# Refining a minibinder against a YCII-related domain-containing protein

The target is a YCII-related domain-containing protein from Pleosporales.

Target sequence: MATGSAPLQEWLVIIPDHVGALNKRLAARPKHLEGLKKDREDLWLWGGAMLEEPIEPGSTDPPKMKGSAMLIGAKTKEEVIERVKKDVYVDEGVWDLEKIQIIPFKSALRKAL

Starting binder sequence: SMYELLIAWIEYLMENFPEIRDELEELYRRLIEAGDDDEEVIESILQELMKLLIENGLFDEFFFF

The two are predicted to dock like this:
Amino acid sequence: MATGSAPLQEWLVIIPDHVGALNKRLAARPKHLEGLKKDREDLWLWGGAMLEEPIEPGSTDPPKMKGSAMLIGAKTKEEVIERVKKDVYVDEGVWDLEKIQIIPFKSALRKAL
Amino acid sequence: SMYELLIAWIEYLMENFPEIRDELEELYRRLIEAGDDDEEVIESILQELMKLLIENGLFDEFFFF
């Protein structure tokens, strides 16, 4: 049976950072982005950083990121877990895997701000 | 490690953003001199790098998940 032909599902993933991980996150981000570019085209549907507070317009302060939220295209929850576990953010102590939420999702509306 | 990641990041930035290369080279020299065991200096250099990037309109590179 060809399990590789199963349709992709959408998975909403919310993963907080470890307390105090902001500097590690900032330093690891270039390598994190390198990993994202090597993933299949339909894996990362959208994503971004969760913030302690909204960014003030015109601010020159570094953003206070505290985690990630993303929408992943995958056949199974296990595929999502496998990809998240091997991310540099896990290896460098950024993402707190014990607090991950992985929720089946169905997109209805997407608009750029 | 944060030290190795920061080294690689600054090297990448020096290649891709010549308009701030002089400032990046100064941070790079200080980072190499500090070595991987001076966490306070490494974190200070990270904060200076963040300020430099933000001041030069490279703000968007910090909002990826």
């Amino acid at each position: 049976m060809a399990t590789g032909s199963a349709p992709l599902q959408e998975w909403l993933v919310i993963i907080p950072d470890h307390v105090g991980a902001l500097n590690k996150r900032l330093a690891a981000r270039p390598k994190h982005l390198e990993g994202l570019k090597k993933d299949r085209e339909d894996l990362w549907l959208w994503g971004g950083a969760m913030l302690e507070e909204p960014i003030e317009p015109g601010s020159t302060d570094p953003p206070k990121m505290k985690g990630s939220a993303m929408l992943i295209g995958a056949k199974t929850k296990e595929e999502v877990i496998e990809r998240v576990k091997k991310d540099v953010y896990v290896d460098e102590g950024v993402w707190d895997l014990e607090k991950i939420q992985i929720i089946p999702f169905k997109s209805a509306l997407r608009k750029a701000l | 490690s944060m030290y190795e990641l920061l080294i690689a990041w600054i090297e990448y930035l020096m290649e891709n953003f010549p308009e701030i290369r002089d400032e990046l080279e100064e941070l790079y020299r200080r980072l190499i001199e500090a070595g991987d065991d001076d966490e306070e200096v490494i974190e200070s250099i990270l904060q200076e790098l963040m300020k430099l990037l933000i001041e030069n309109g490279l703000f968007d590179e910090f909002f990826f998940f």

All structures and binding effects described here are computed, and none has been measured.

## The C-terminal tail

The F63D substitution is predicted to greatly enhance affinity for the target. In the binder's tail loop, Phe63 rests against target Ile55 and Pro63, whereas Asp63 only grazes target Arg29 and Leu33. Binder Phe59 now meets target Arg29, and binder Ser1 gains a backbone hydrogen bond to target Glu92, so the benefit probably comes from a shifted pose. This candidate becomes the reference, the design on which further changes are made.

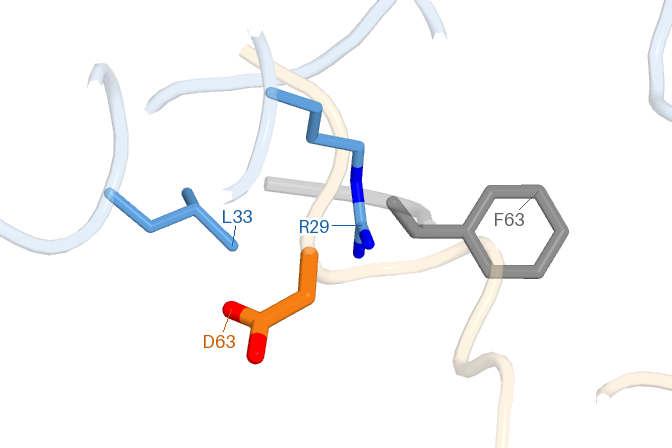
F63D near target Arg29 and Leu33, with the old binder laid onto the new pose, the old side chain gray, the new one orange and target residues blue. In every panel, a dashed line is a polar contact in that particular model; the text goes by what most predictions agree on, which may be fewer bonds.

## Helix 3 and the adjoining loop

The modelled grip of the L46F variant on the target loosens. In helix 3, phenylalanine keeps leucine's contacts with target Asn23 and Leu26 and adds Ala27, but binder Gln47 loses its hydrogen bond to target Asn23. The ring may be too bulky here, and Leu46 stays.

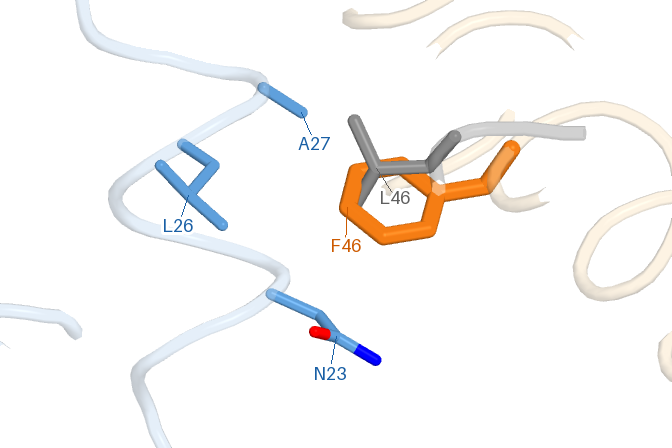
L46F beside target Asn23, Leu26 and Ala27.

Binding after K51A and F59I is predicted to be weaker. Binder Lys51 in helix 3 brushes target Thr60, and the loop residue Phe59 leans on target Arg29 and Pro63. Neither replacement holds a steady contact. Losing the ring is a plausible cause, but the two effects cannot be separated, and both changes are dropped.

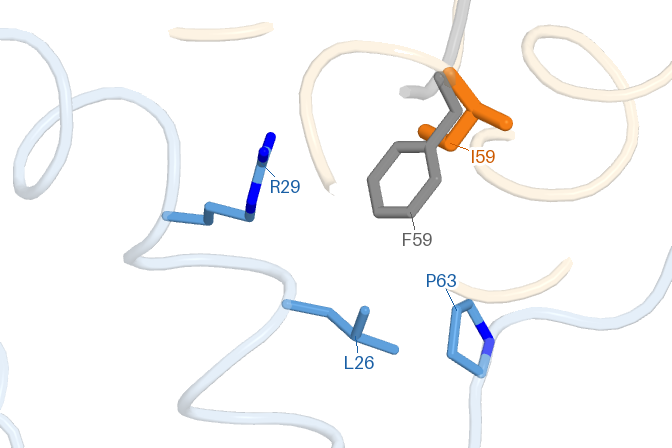
F59I with target Leu26, Arg29 and Pro63.

The E55Y substitution is roughly neutral with respect to predicted affinity. Tyrosine touches target Thr60 from helix 3 just as glutamate does, and finds no further partner for its ring. The reference keeps Glu55.

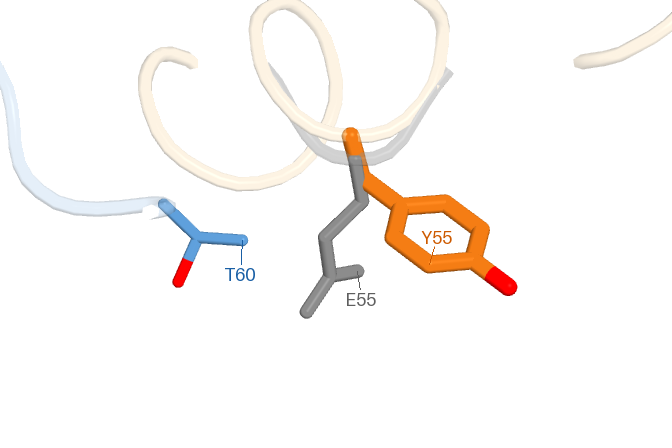
E55Y next to target Thr60.

The grip of the I54R variant is expected to loosen. Arginine retains this helix 3 position's contacts with target Thr60, Asp61 and Pro62 and adds a hydrogen bond to the Thr60 backbone. However, binder Glu55 parts from target Thr60, and binder Phe59 from target Arg29. Accommodating a long, charged side chain may cost more than the bond returns, and Ile54 remains.

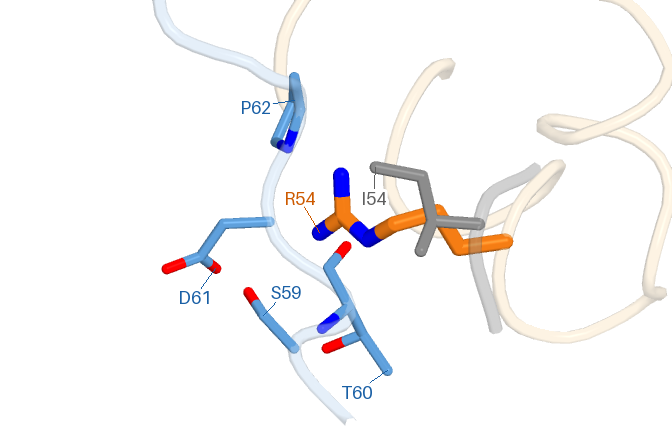
I54R against target Thr60, Asp61 and Pro62.

Computed binding after M50V is stronger. Valine covers the same target residues as methionine, Leu26 and Pro62, while its helix 3 neighbors gain contacts: Glu43 with target Asn23, Leu46 with target Ala27, and Lys51 through a hydrogen bond to target Thr60. The smaller hydrophobic side chain probably lets the helix settle closer. This candidate becomes the reference.

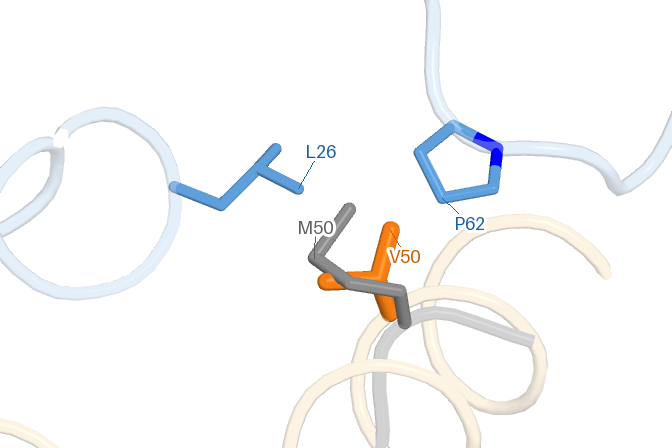
M50V with target Leu26 and Pro62.

## Helix 1, helix 3 and the tail

The W9Y substitution reduces predicted affinity for the target. In binder helix 1, Trp9 spans target Ala27 and Pro30, but tyrosine reaches only Pro30. The broader indole ring seems better suited to this nonpolar stretch of target helix, and Trp9 is retained.

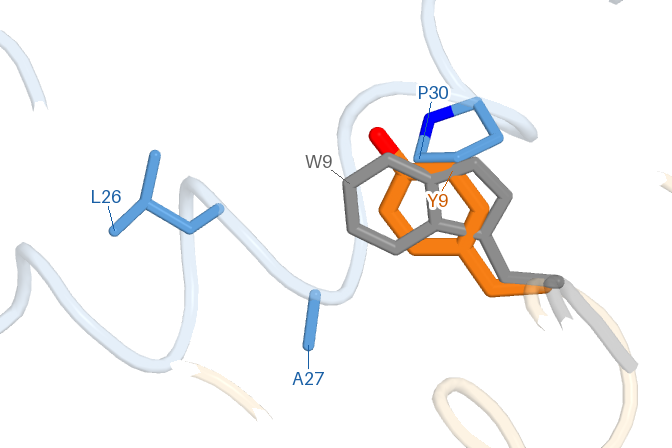
W9Y facing target Leu26, Ala27 and Pro30.

With E43D and F64Y together, the modelled grip loosens sharply. In helix 3, Asp43 forms a hydrogen bond to target Asn23, which Glu43 simply touches. In the tail, Phe64 lies against target Leu33 and Lys37, whereas Tyr64 moves to target Ile55, Pro63 and Met65. The rearrangement may be costly, but this candidate cannot apportion the loss. Neither change is kept.

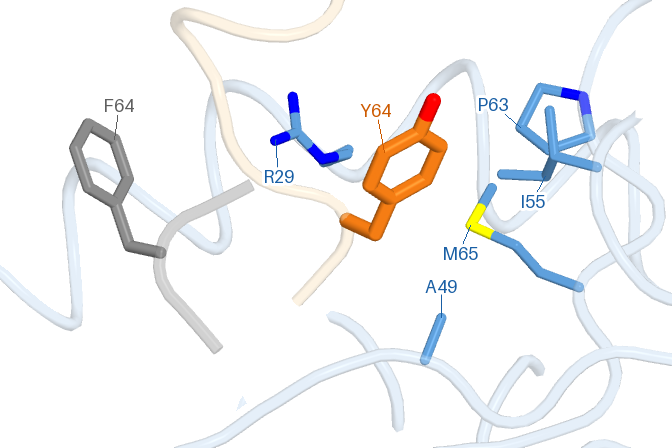
F64Y near target Ile55, Pro63 and Met65, with the old binder laid onto the new pose.

Binding after L46I and Q47Y, both in helix 3, is predicted to be stronger. Ile46 holds target Asn23 and Leu26 but gives up Ala27. Tyr47 trades glutamine's hydrogen bond to target Asn23 for one to target Asp61 and rests against the neighboring Pro62. Either change could be responsible on this evidence, and both enter the reference.

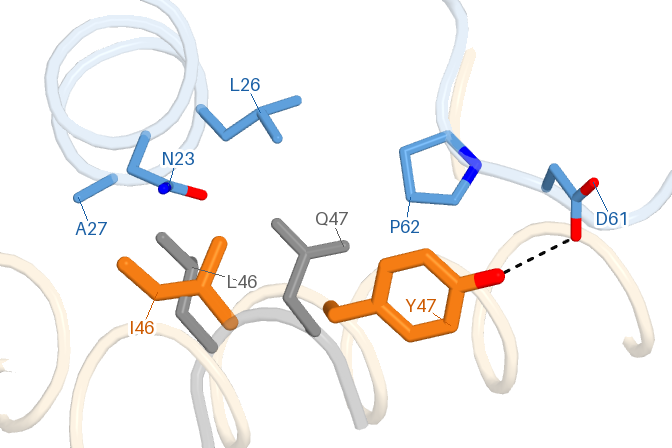
L46I and Q47Y among target Asn23, Leu26, Ala27, Asp61 and Pro62.

Applied to this reference, the W9Y substitution again reduces computed affinity. Tyrosine keeps target Pro30 and now hydrogen-bonds to target Arg29, yet still loses Ala27. A polar bond apparently does not make up for tryptophan's nonpolar coverage, so Trp9 stays.

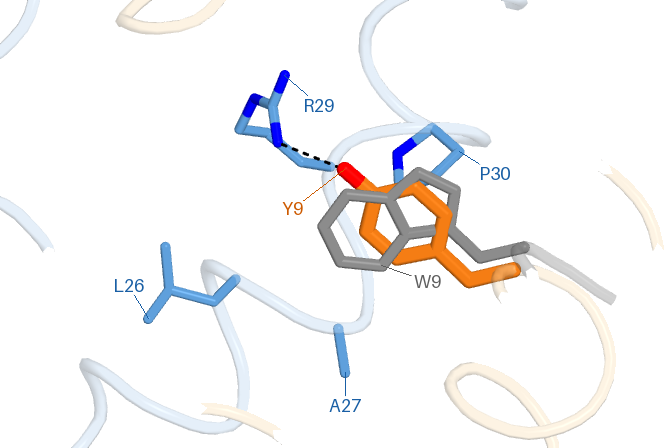
W9Y with target Ala27, Arg29 and Pro30.

The predicted grip of the Y47Q variant neither tightens nor loosens appreciably. Glutamine returns the hydrogen bond from target Asp61 to target Asn23 while still touching Pro62. Since this reversal costs little, the gain from the earlier pair probably belongs to L46I, although the contacts do not show why. The reference keeps Tyr47.

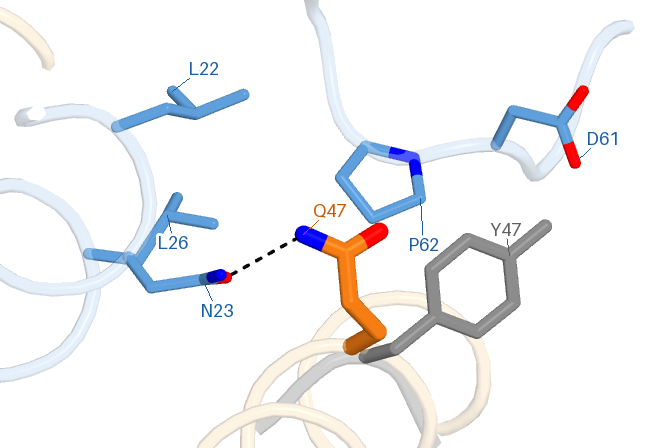
Y47Q near target Asn23, Asp61 and Pro62.

Binding after F64Y alone is expected to be weaker. In the current reference, binder Phe64 has no stable partner on the target. Tyr64 contacts target Ile55, Pro63 and Met65 and forms a backbone-to-backbone hydrogen bond with target Ala49, while binder Asp63 gains a salt bridge to target Arg29. These added contacts do not explain the loss, and the change is discarded.

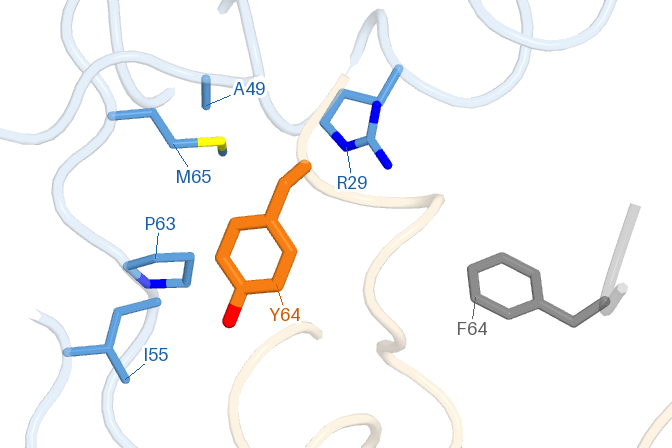
F64Y among target Arg29, Ala49, Ile55, Pro63 and Met65.

The M2Q and L5N substitutions together greatly reduce predicted affinity. In binder helix 1, Met2 lies along target Asn23 and Lys24, and Leu5 nestles among target Ala27, Ala28, Lys31 and Glu92. Gln2 hydrogen-bonds to the target's Lys24 backbone, and Asn5 bonds to target Lys31 and Glu92 but loses Ala28. Amides must shed water to make such bonds, which may leave them poor substitutes for hydrophobic packing. The individual effects are unknown, and both changes are dropped.

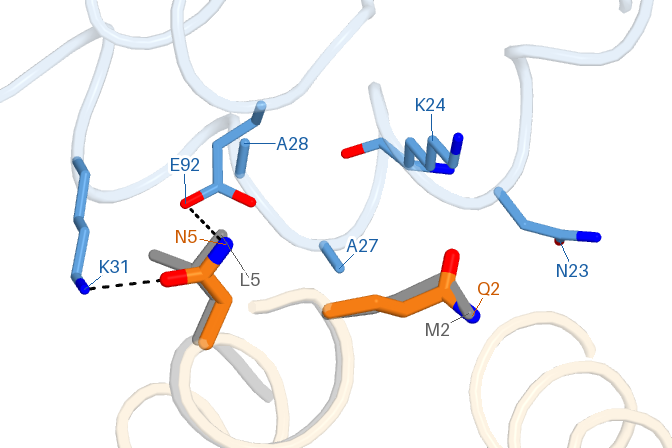
M2Q and L5N with target Asn23, Lys24, Ala27, Ala28, Lys31 and Glu92.

## Along helix 3 and into the tail

The modelled grip of the E55Q variant is essentially unchanged. Glutamine touches target Thr60 as glutamate does, suggesting that the negative charge contributes little. The reference stands.

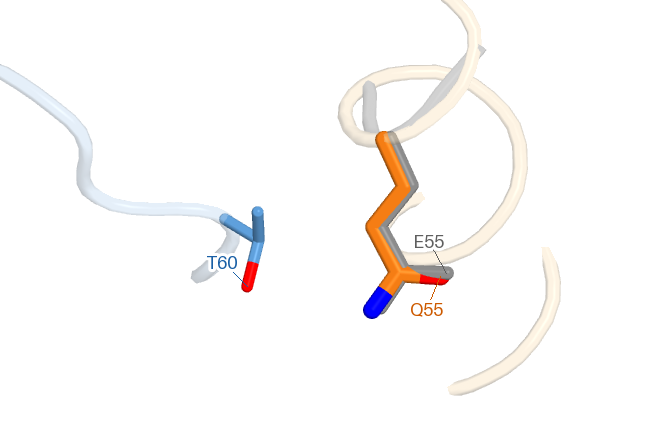
E55Q beside target Thr60.

Predicted binding after E55D is about the same. The shorter aspartate still reaches target Thr60, although binder Lys51 no longer rests against that residue. Binder position 55 appears tolerant of both size and charge, and Glu55 stays.

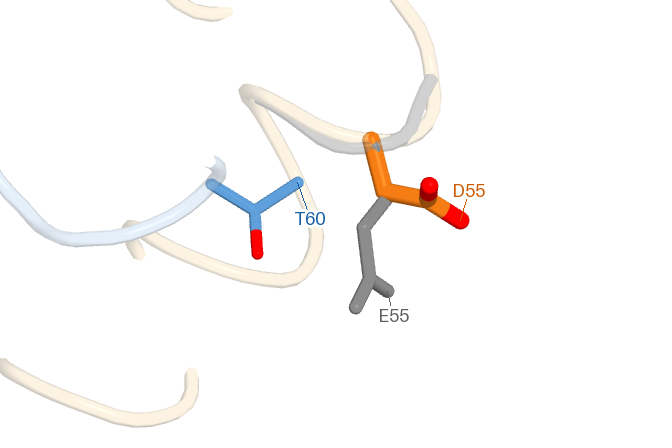
E55D against target Thr60.

The I46T and F64Y substitutions together sharply reduce computed affinity. Thr46 preserves isoleucine's contacts with target Asn23 and Leu26, and neither ring at binder position 64 engages the target steadily. A hydroxyl near the nonpolar Leu26 may be unfavorable, but F64Y carries a predicted penalty of its own, so I46T cannot take all the blame. Neither is carried forward.

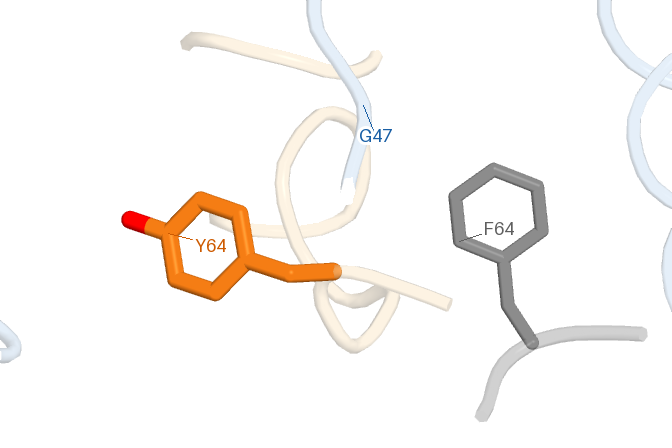
F64Y shown with target Gly47.

The grip of the I54M variant is predicted to hold about steady. Methionine keeps isoleucine's contact with target Thr60 and extends to target Pro63 without evident benefit. A flexible hydrophobic side chain seems acceptable here, but the reference retains Ile54.

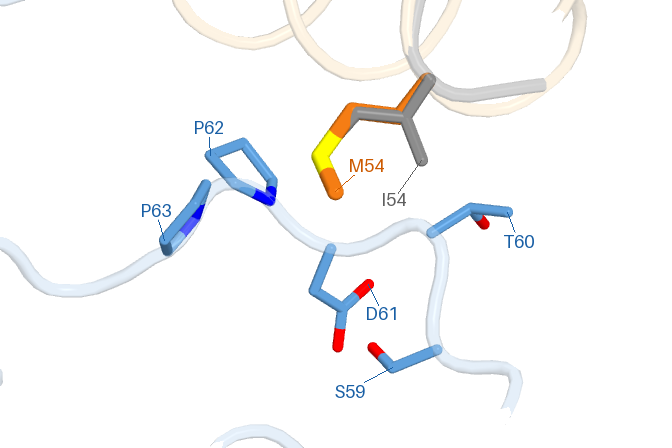
I54M along the target loop from Ser59 to Pro63.

Modelled binding after I54Y is much weaker. Tyrosine still meets target Thr60, but binder Phe59 loses target Pro63, while binder Phe65 picks up target Trp44 and Gly48. As with arginine, a large side chain with a polar end may unsettle Phe59. The change is not kept.

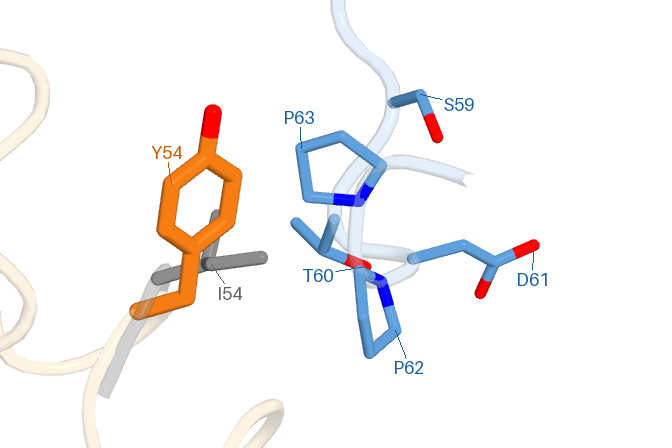
I54Y beside the target loop from Ser59 to Pro63.

## The whole interface

The best design carries L46I, Q47Y, M50V and F63D and is predicted to bind far more strongly than the starting binder, with a confidently modelled interface.

Final binder sequence: SMYELLIAWIEYLMENFPEIRDELEELYRRLIEAGDDDEEVIESIIYELVKLLIENGLFDEFDFF

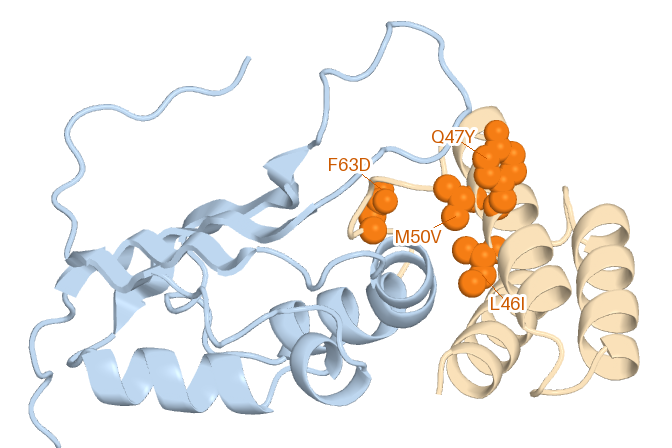
The final complex, with the target pale blue, the binder pale orange and the side chains that differ from the start as orange spheres.

The predictions favor a binder that lays nonpolar side chains along the target helix around Leu26, Ala27 and Pro30 while also holding the target loop from Thr60 to Pro63. Binder helix 1 does best with the hydrophobic pair Met2 and Leu5 and the broad ring of Trp9. Helix 3 favors compact, branched side chains, Ile46 and Val50, and isoleucine or methionine at position 54. Position 47 accepts tyrosine or glutamine, each making a hydrogen bond, and position 55 tolerates every replacement tried. In the tail, the predictions favor aspartate over phenylalanine at position 63, with binder Phe59 resting against target Leu26, Arg29 and Pro63.

They disfavor tyrosine at binder positions 9, 54 and 64, arginine at 54, phenylalanine at 46, amides at 2 and 5 together, and the joint loss of Lys51 and Phe59. Several candidates with weaker predicted binding gain hydrogen bonds or contacts, so a new interaction should always be weighed against the packing it displaces.